# Fitting an antibody Fv to a DUF4404 domain

The starting design is an antibody Fv with no settled position on its target: the prediction cannot place it with any confidence. That target is a DUF4404 domain-containing protein from Verrucomicrobiota, and the sequence used may be one domain of a longer protein.

Target: MIEDRIQQIEARLKESARIPGPAREELLSLLAALKAEVGTLDRKHEEDARSIAGFVDASAHEATRAEKQPKLAEAALNGLTASVESFEASHPKLAEVVNQIAVRLSNMGL

Starting design: VH: QVQLQESGPGLVKPSETLSLTCTVSGGSIDYYIWSWIRQPPGKGLEWIGYIQVDEGPNYNPSLKSRVTISVDTSKKQFSLKLSSVTAADTAVYYCARGLGYFYPSGAFIWGQGTMVTVSS VL: QSALTQPASVSGSPGQSITISCTGTSSDIGGYDSVSWYQQHPGKAPKFMIYDVSNRRSGVSNRFSGSKSGNTASLTISGLQAEDEADYYCSSRADDKTVAFGGGTKLTVL

Modelled complex:
Amino acid sequence: MIEDRIQQIEARLKESARIPGPAREELLSLLAALKAEVGTLDRKHEEDARSIAGFVDASAHEATRAEKQPKLAEAALNGLTASVESFEASHPKLAEVVNQIAVRLSNMGL
Amino acid sequence: QVQLQESGPGLVKPSETLSLTCTVSGGSIDYYIWSWIRQPPGKGLEWIGYIQVDEGPNYNPSLKSRVTISVDTSKKQFSLKLSSVTAADTAVYYCARGLGYFYPSGAFIWGQGTMVTVSS
Amino acid sequence: QSALTQPASVSGSPGQSITISCTGTSSDIGGYDSVSWYQQHPGKAPKFMIYDVSNRRSGVSNRFSGSKSGNTASLTISGLQAEDEADYYCSSRADDKTVAFGGGTKLTVL
């Protein structure tokens, strides 16, 4: 389920005409890394991983839409901030991947 | 675990340049906001500026004419230079790390701080 | 640069609740959901407590809560304890790419 949602995000990024080719390739690489890190989490973290995928999805949507909505973009990126805070001590690689995704999405027009 | 450590001279003469380095260990230098904050003795916190590797620096407007913040990614260090110092620049100087898209409000990890005294 | 306004001092008794205010403008607190709160004991570096208005950093007691209304952010400490005696600072994103700090509030536990 979570891996399926990440795959759906990847598919939307591959089809988006609004993403420059180099940025698209980097985001796809980071999403593959995210899928790998989420796949190593214990069952106890399933709800947290679902939240991460949801905030990545929302952030990707807000970064790629034509008519920007600054408050929605801020809310989505704040969700990623909370995710990084929650996992940095116990899962530093996951937190770093999430932060890198957020930076790249933010730089695309947020 | 990420740790930050300030280093540099504890005493600087008036009119000279204060120069500090923050060494980052246990994590990446990329994709974060790297900040300098200071606190004069007995006073509050003052933001000096930050740098993000891909985006360059942003400075407190009141200090901008005297401040340079830079990053050395190969050494995992970022630095502060404050020119033309006076006694008013005497403070504890902190380096700090924030998230890379989390412009410019919070710093999640702080160094221990280093006291810099400006005196003849 | 605009500064955020905090009361110079606040006091309370053990077990009580207290609130520390942090007032800015529509260009900082009113314009962004990027308020942070720091606790500083004498001789120590500031401890990052609250980010993005109301999110507690991992390991921070749920006795600490943050909120905002209009141009004013608030830190509320319930069940006040002697170790809460410290200086408290707020900060906020100001304009697009600058930071404003409050002047600090000394909390005394009587």

All structures and changes in binding described here come from computation, and none was measured in the laboratory. Residues are numbered sequentially along each chain rather than by an antibody scheme. Binder residues carry the label VH or VL, and unlabelled residues belong to the target.

## CDR-H3 and CDR-L2

The first mutant combines VH F102G + VH Y103R + VL S58R, and the modelled interface improves greatly. The Fv now has a defined pose. In CDR-H3, VH G102 only grazes S106, while VH R103 lies against L77 and hydrogen-bonds to N78. In CDR-L2, VL R58 makes a backbone hydrogen bond with E85. Removing aromatic bulk may let CDR-H3 settle against the target's helices, and added positive charge plausibly suits a surface bearing E85 and E88, but this mutant cannot divide the credit. All three swaps are carried forward as the best design so far.

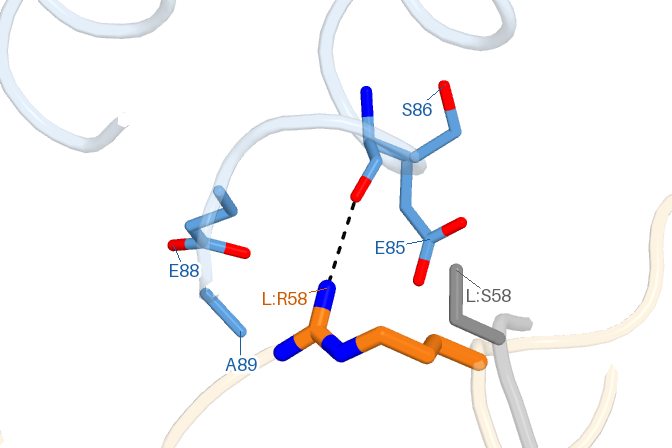
VL S58R near target E85, S86, E88 and A89, with the old side chain gray, the new one orange and the target's residues blue. The close-ups each come from a single predicted structure, whose polar contacts are dashed; the discussion ignores those that don't recur across predictions.

With VH Y101W, predicted binding is essentially unchanged. The tyrosine in this CDR-H3 position rests against L77, T81, N99 and A102. Tryptophan gives up N99, reaches L80 and V103, and keeps the backbone hydrogen bond to S106. This largely hydrophobic patch seems to accept either ring, with no net reward for the larger one. Tyrosine stays.

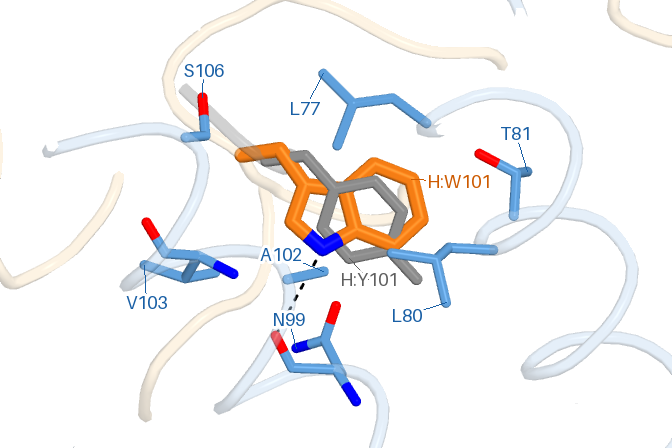
VH Y101W among target L77, L80, T81, N99, A102, V103 and S106.

VL R58K ranks lower than the best design so far. Lysine retains both the positive charge and the backbone hydrogen bond with E85, so the contacts do not explain the difference. Arginine's broad guanidinium group may suit this acidic surface better than lysine's compact amine, and arginine is kept.

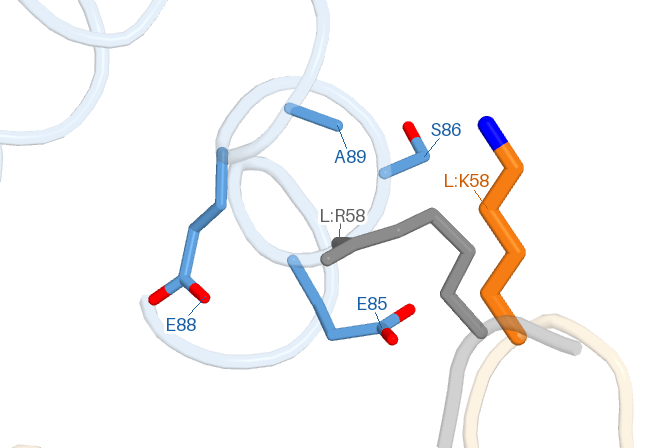
VL R58K beside target E85, S86, E88 and A89.

## The tip of CDR-H3 and the CDR-1 loops

VH G102Y is predicted to destabilize the complex severely. Where glycine hardly met the target, the new ring leans on L77. Its neighbour VH Y101, however, loses both its own contact with L77 and its backbone hydrogen bond to S106, and the salt bridge from VL R57 to E88 disappears. The ring probably competes with VH Y101 or distorts a turn that needs glycine's flexibility, which also fits the uncertain pose of the starting design, with phenylalanine here. Glycine remains.

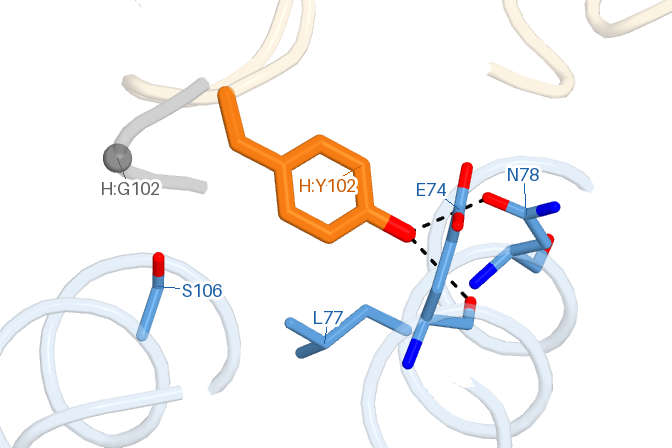
VH G102Y with target E74, L77, N78 and S106.

Predicted affinity decreases sharply with VL S34G. Serine and glycine alike only brush E74, so direct contact offers no explanation. The losses lie elsewhere: VL D33 gives up its backbone hydrogen bond to N78, and VL R57 its salt bridge to E88. Serine may help hold CDR-L1 in shape, whereas glycine allows many more backbone conformations. The swap is discarded.

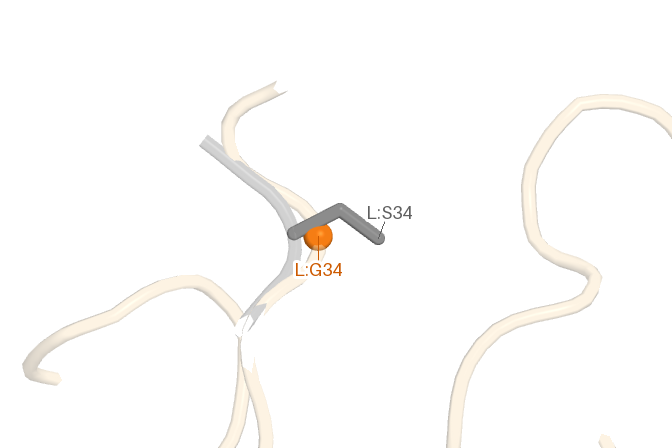
VL S34G, with no target residue near enough to be drawn.

The modelled interface also deteriorates greatly under VH R103F. Arginine offers L77 a long aliphatic stem and N78 a hydrogen-bonding tip, while phenylalanine finds no lasting contact at all. The salt bridge between VL R57 and E88 is again lost. A flexible polar side chain appears to serve this mixed surface better than a rigid ring, so arginine stays.

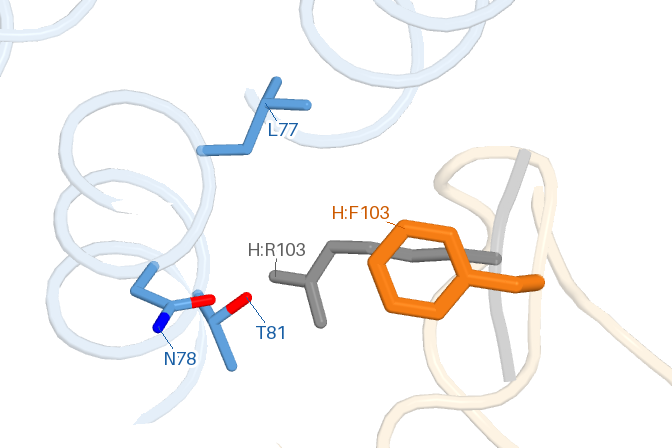
VH R103F next to target L77, N78 and T81.

The mutant VH Y31D + VH R103F + VL Y32K ranks far lower than the best design so far. In CDR-H1, VH Y31 had lain across Q100, V103 and R104. Aspartate keeps the backbone hydrogen bond to N99, hydrogen-bonds to Q100 and forms a salt bridge with R104, but it leaves V103, and VH D54 loses its own salt bridge to R104. Neither VH F103 nor VL K32 holds a steady contact. New interactions at T81 are accompanied by lost backbone hydrogen bonds at S106 and E74. Since VH R103F alone causes a large drop, the other two swaps cannot be judged separately, and none is retained.

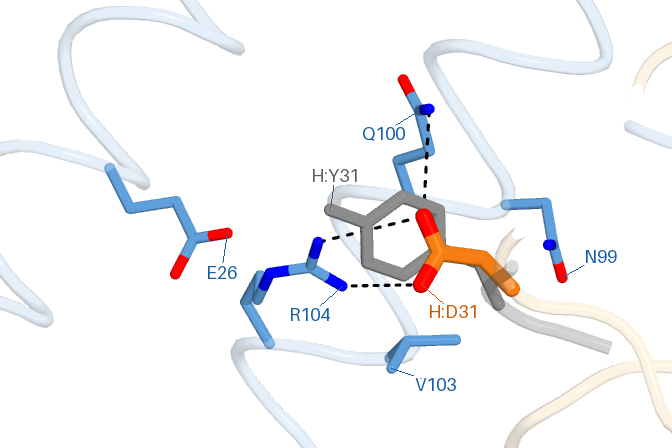
VH Y31D with target N99, Q100, V103 and R104.

## Around target T81 and E85

VH L99I is predicted to stabilize the complex. Leucine at this CDR-H3 position touches only T81, whereas isoleucine extends the contact along the helix to V84 and E85. The two side chains are isomers, so the gain probably comes from shape, with isoleucine branching closer to the backbone. VL R57 loses its salt bridge to E88 here too, which shows that a better prediction is possible without it. This mutant becomes the best design so far.

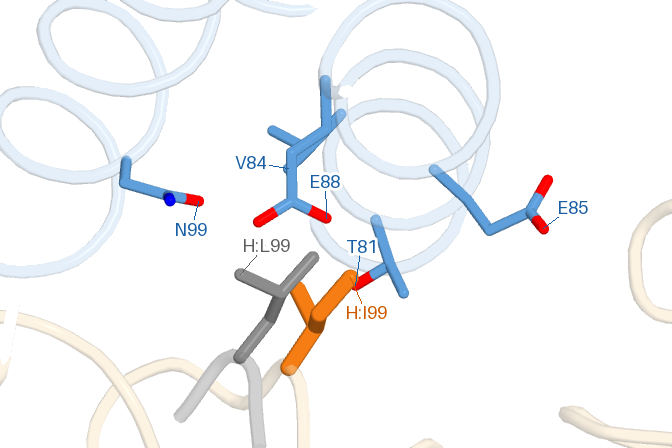
VH L99I facing target T81, V84, E85, E88 and N99.

For VH Y101L + VL S34A + VL D52E, predicted binding is reduced. In the current pose VH Y101 also covers L80 and V103 and hydrogen-bonds to N99. Leucine keeps L77, T81 and A102 but gives up L80, V103 and N99. VL A34 remains at the fringe of E74, and VL E52 reaches T81 as well as N78. Elsewhere, VH R103 gains hydrogen bonds to T81 and the L77 backbone, VL R93 pairs with E74, and a like-charge approach between VL D33 and E74 is relieved. Losing the aromatic ring may outweigh these gains, although no swap is isolated. All three are set aside.

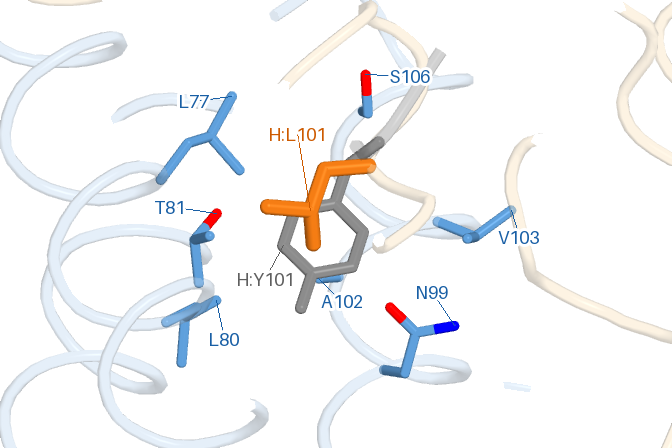
VH Y101L among target L77, L80, T81, N99, A102, V103 and S106.

Predicted affinity increases with VL R57P. Arginine had lain against E85 and formed a salt bridge with it, and proline scarcely reaches that residue. VH Y101 also loses its backbone hydrogen bond to S106, while VL R58 gains contact with S86. Direct contacts account poorly for the improvement. One possibility is that the loop seats better without arginine at VL 57, whose exposed salt bridge may be worth little in competition with water. Proline joins the best design so far.

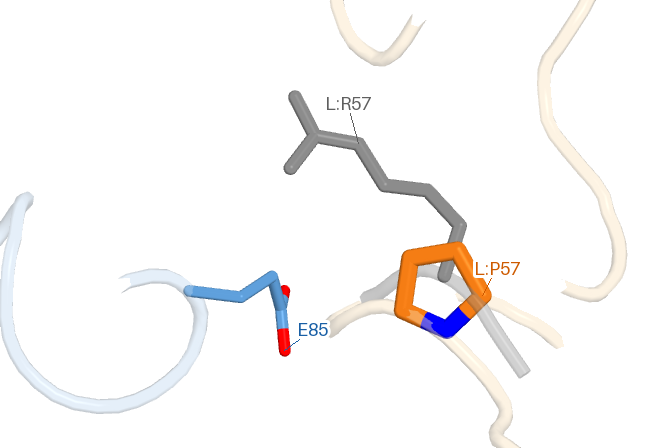
VL R57P beside target E85.

VH I99V makes the modelled interface deteriorate sharply. Valine, one carbon smaller, holds T81 but no longer reaches V84 or E85. VH Y32 loses its hydrogen bond to E88, and VH Y101 loses L80 and its hydrogen bond to N99. New hydrogen bonds from VH E55 to N107 and from VH R103 to N78 do not compensate. Leucine has the size and valine the early branch, but the site seems to need both, so isoleucine is kept.

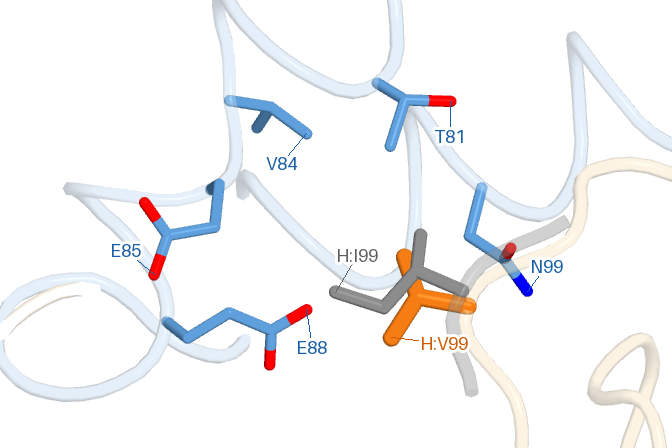
VH I99V facing target T81, V84, E85, E88 and N99.

The combination VH Y31I + VH I99F + VH G100N is predicted to destabilize the complex greatly. VH I31 contacts E96 and N99, leaving Q100 and V103. VH F99 trades V84 for E88, and VH N100 makes a backbone hydrogen bond with N99 where glycine only skimmed T81. VH Y101 shifts from L77 and L80 toward V84 and V98 and loses its hydrogen bond to N99. Added bulk in CDR-H3 may push this tyrosine out of its seat, though no single swap can be blamed. The mutant is dropped.

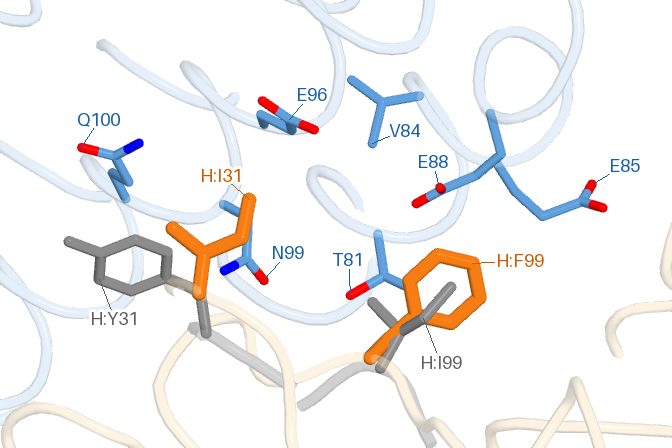
VH Y31I + VH I99F with target T81, V84, E85, E88, E96, N99 and Q100.

## The flanks of CDR-H3

VH Y31G + VL Y51K + VL D52E ranks far lower, and the Fv can no longer be placed reliably. Before the swaps, VH Y31 covered N99, Q100 and V103, and VL D52 met N78. The framework residue VL Y51 lay along T81, A82 and E85 and hydrogen-bonded to E85. Removing both rings probably strips support from separate parts of the interface, and lysine's potential attraction to E85 does not rescue it. The individual effects are unknown, and the earlier residues stay.

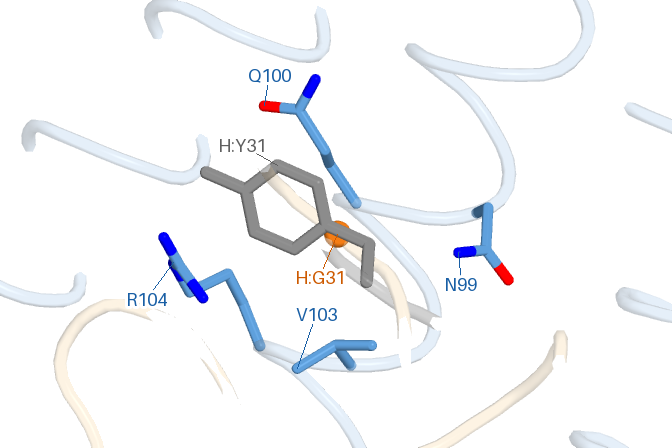
VH Y31G near target N99, Q100, V103 and R104.

Predicted binding is greatly reduced by VH R97Q, which by itself leaves the pose uncertain. This arginine, at the base of CDR-H3, forms a salt bridge with E88. Glutamine is shorter and neutral, and cannot replace that pairing. The salt bridge may anchor the complex, and the arginine may also support the loop's shape. It is retained.

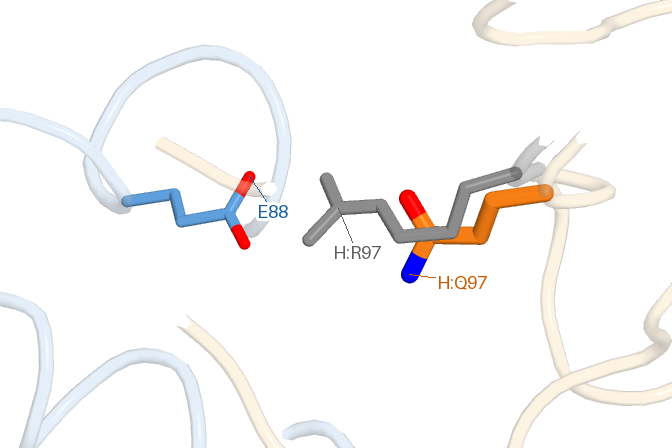
VH R97Q and target E88, with the mutant overlaid on the earlier design's pose.

VL P57Y leaves predicted affinity about where it was. Tyrosine lies against E85 more fully than proline does, and VL R58 gains contact with E85 and a salt bridge to E88. In exchange, VL R58 leaves S86 and VH F108 leaves T81. Since such different side chains fare alike, proline's rigidity is unlikely to be essential. Proline stays.

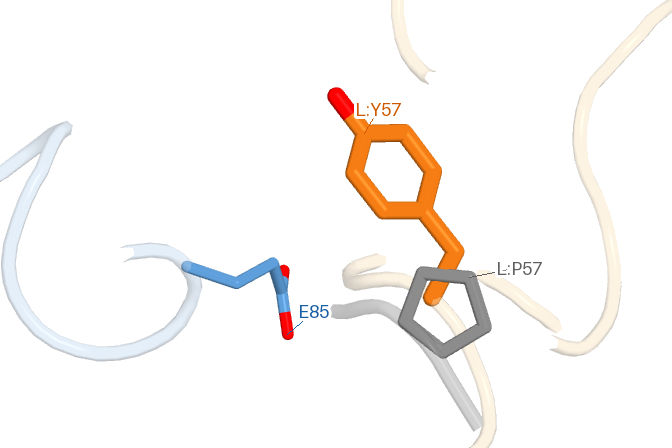
VL P57Y beside target E85.

## What the target favors

The best design overall carries VH L99I + VH F102G + VH Y103R + VL R57P + VL S58R. It ranks far higher than the starting design and has a confidently predicted interface.

Final design: VH: QVQLQESGPGLVKPSETLSLTCTVSGGSIDYYIWSWIRQPPGKGLEWIGYIQVDEGPNYNPSLKSRVTISVDTSKKQFSLKLSSVTAADTAVYYCARGIGYGRPSGAFIWGQGTMVTVSS VL: QSALTQPASVSGSPGQSITISCTGTSSDIGGYDSVSWYQQHPGKAPKFMIYDVSNRPRGVSNRFSGSKSGNTASLTISGLQAEDEADYYCSSRADDKTVAFGGGTKLTVL

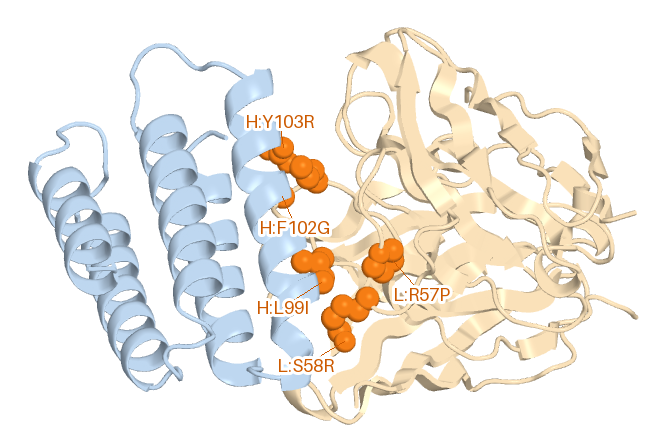
The final complex, with the target pale blue, the binder pale orange and the side chains that differ from the start shown as orange spheres.

The predictions favor hydrophobic cover over the target's two contacted helices. VH 101 takes a large aromatic, tyrosine or tryptophan, over L77, L80, T81, A102 and V103. VH 99 does best with isoleucine spanning T81, V84 and E85. VH Y31 covers N99, Q100 and V103, while VL Y51 and VH F108 meet T81 and E85, although none of these three is tested alone.

Charged and polar residues surround this core. The clearest preference is for arginine at VH 97, paired with E88, and arginine also outranks lysine at VL 58. In the final model VH Y32 hydrogen-bonds to E88 and N99, VH D54 pairs with R104, and VL D33 pairs with K71 despite lying close to the like charge of E74.

Some favored residues make little direct contact: VH G102, VL S34 and VH R103, which is not among the final model's main contacts. The predictions argue against aromatic rings at VH 102 and VH 103, glycine at VL 34, leucine or valine at VH 99, and glutamine at VH 97. At VL 57 they favor proline or tyrosine over arginine, even with acidic E85 close by.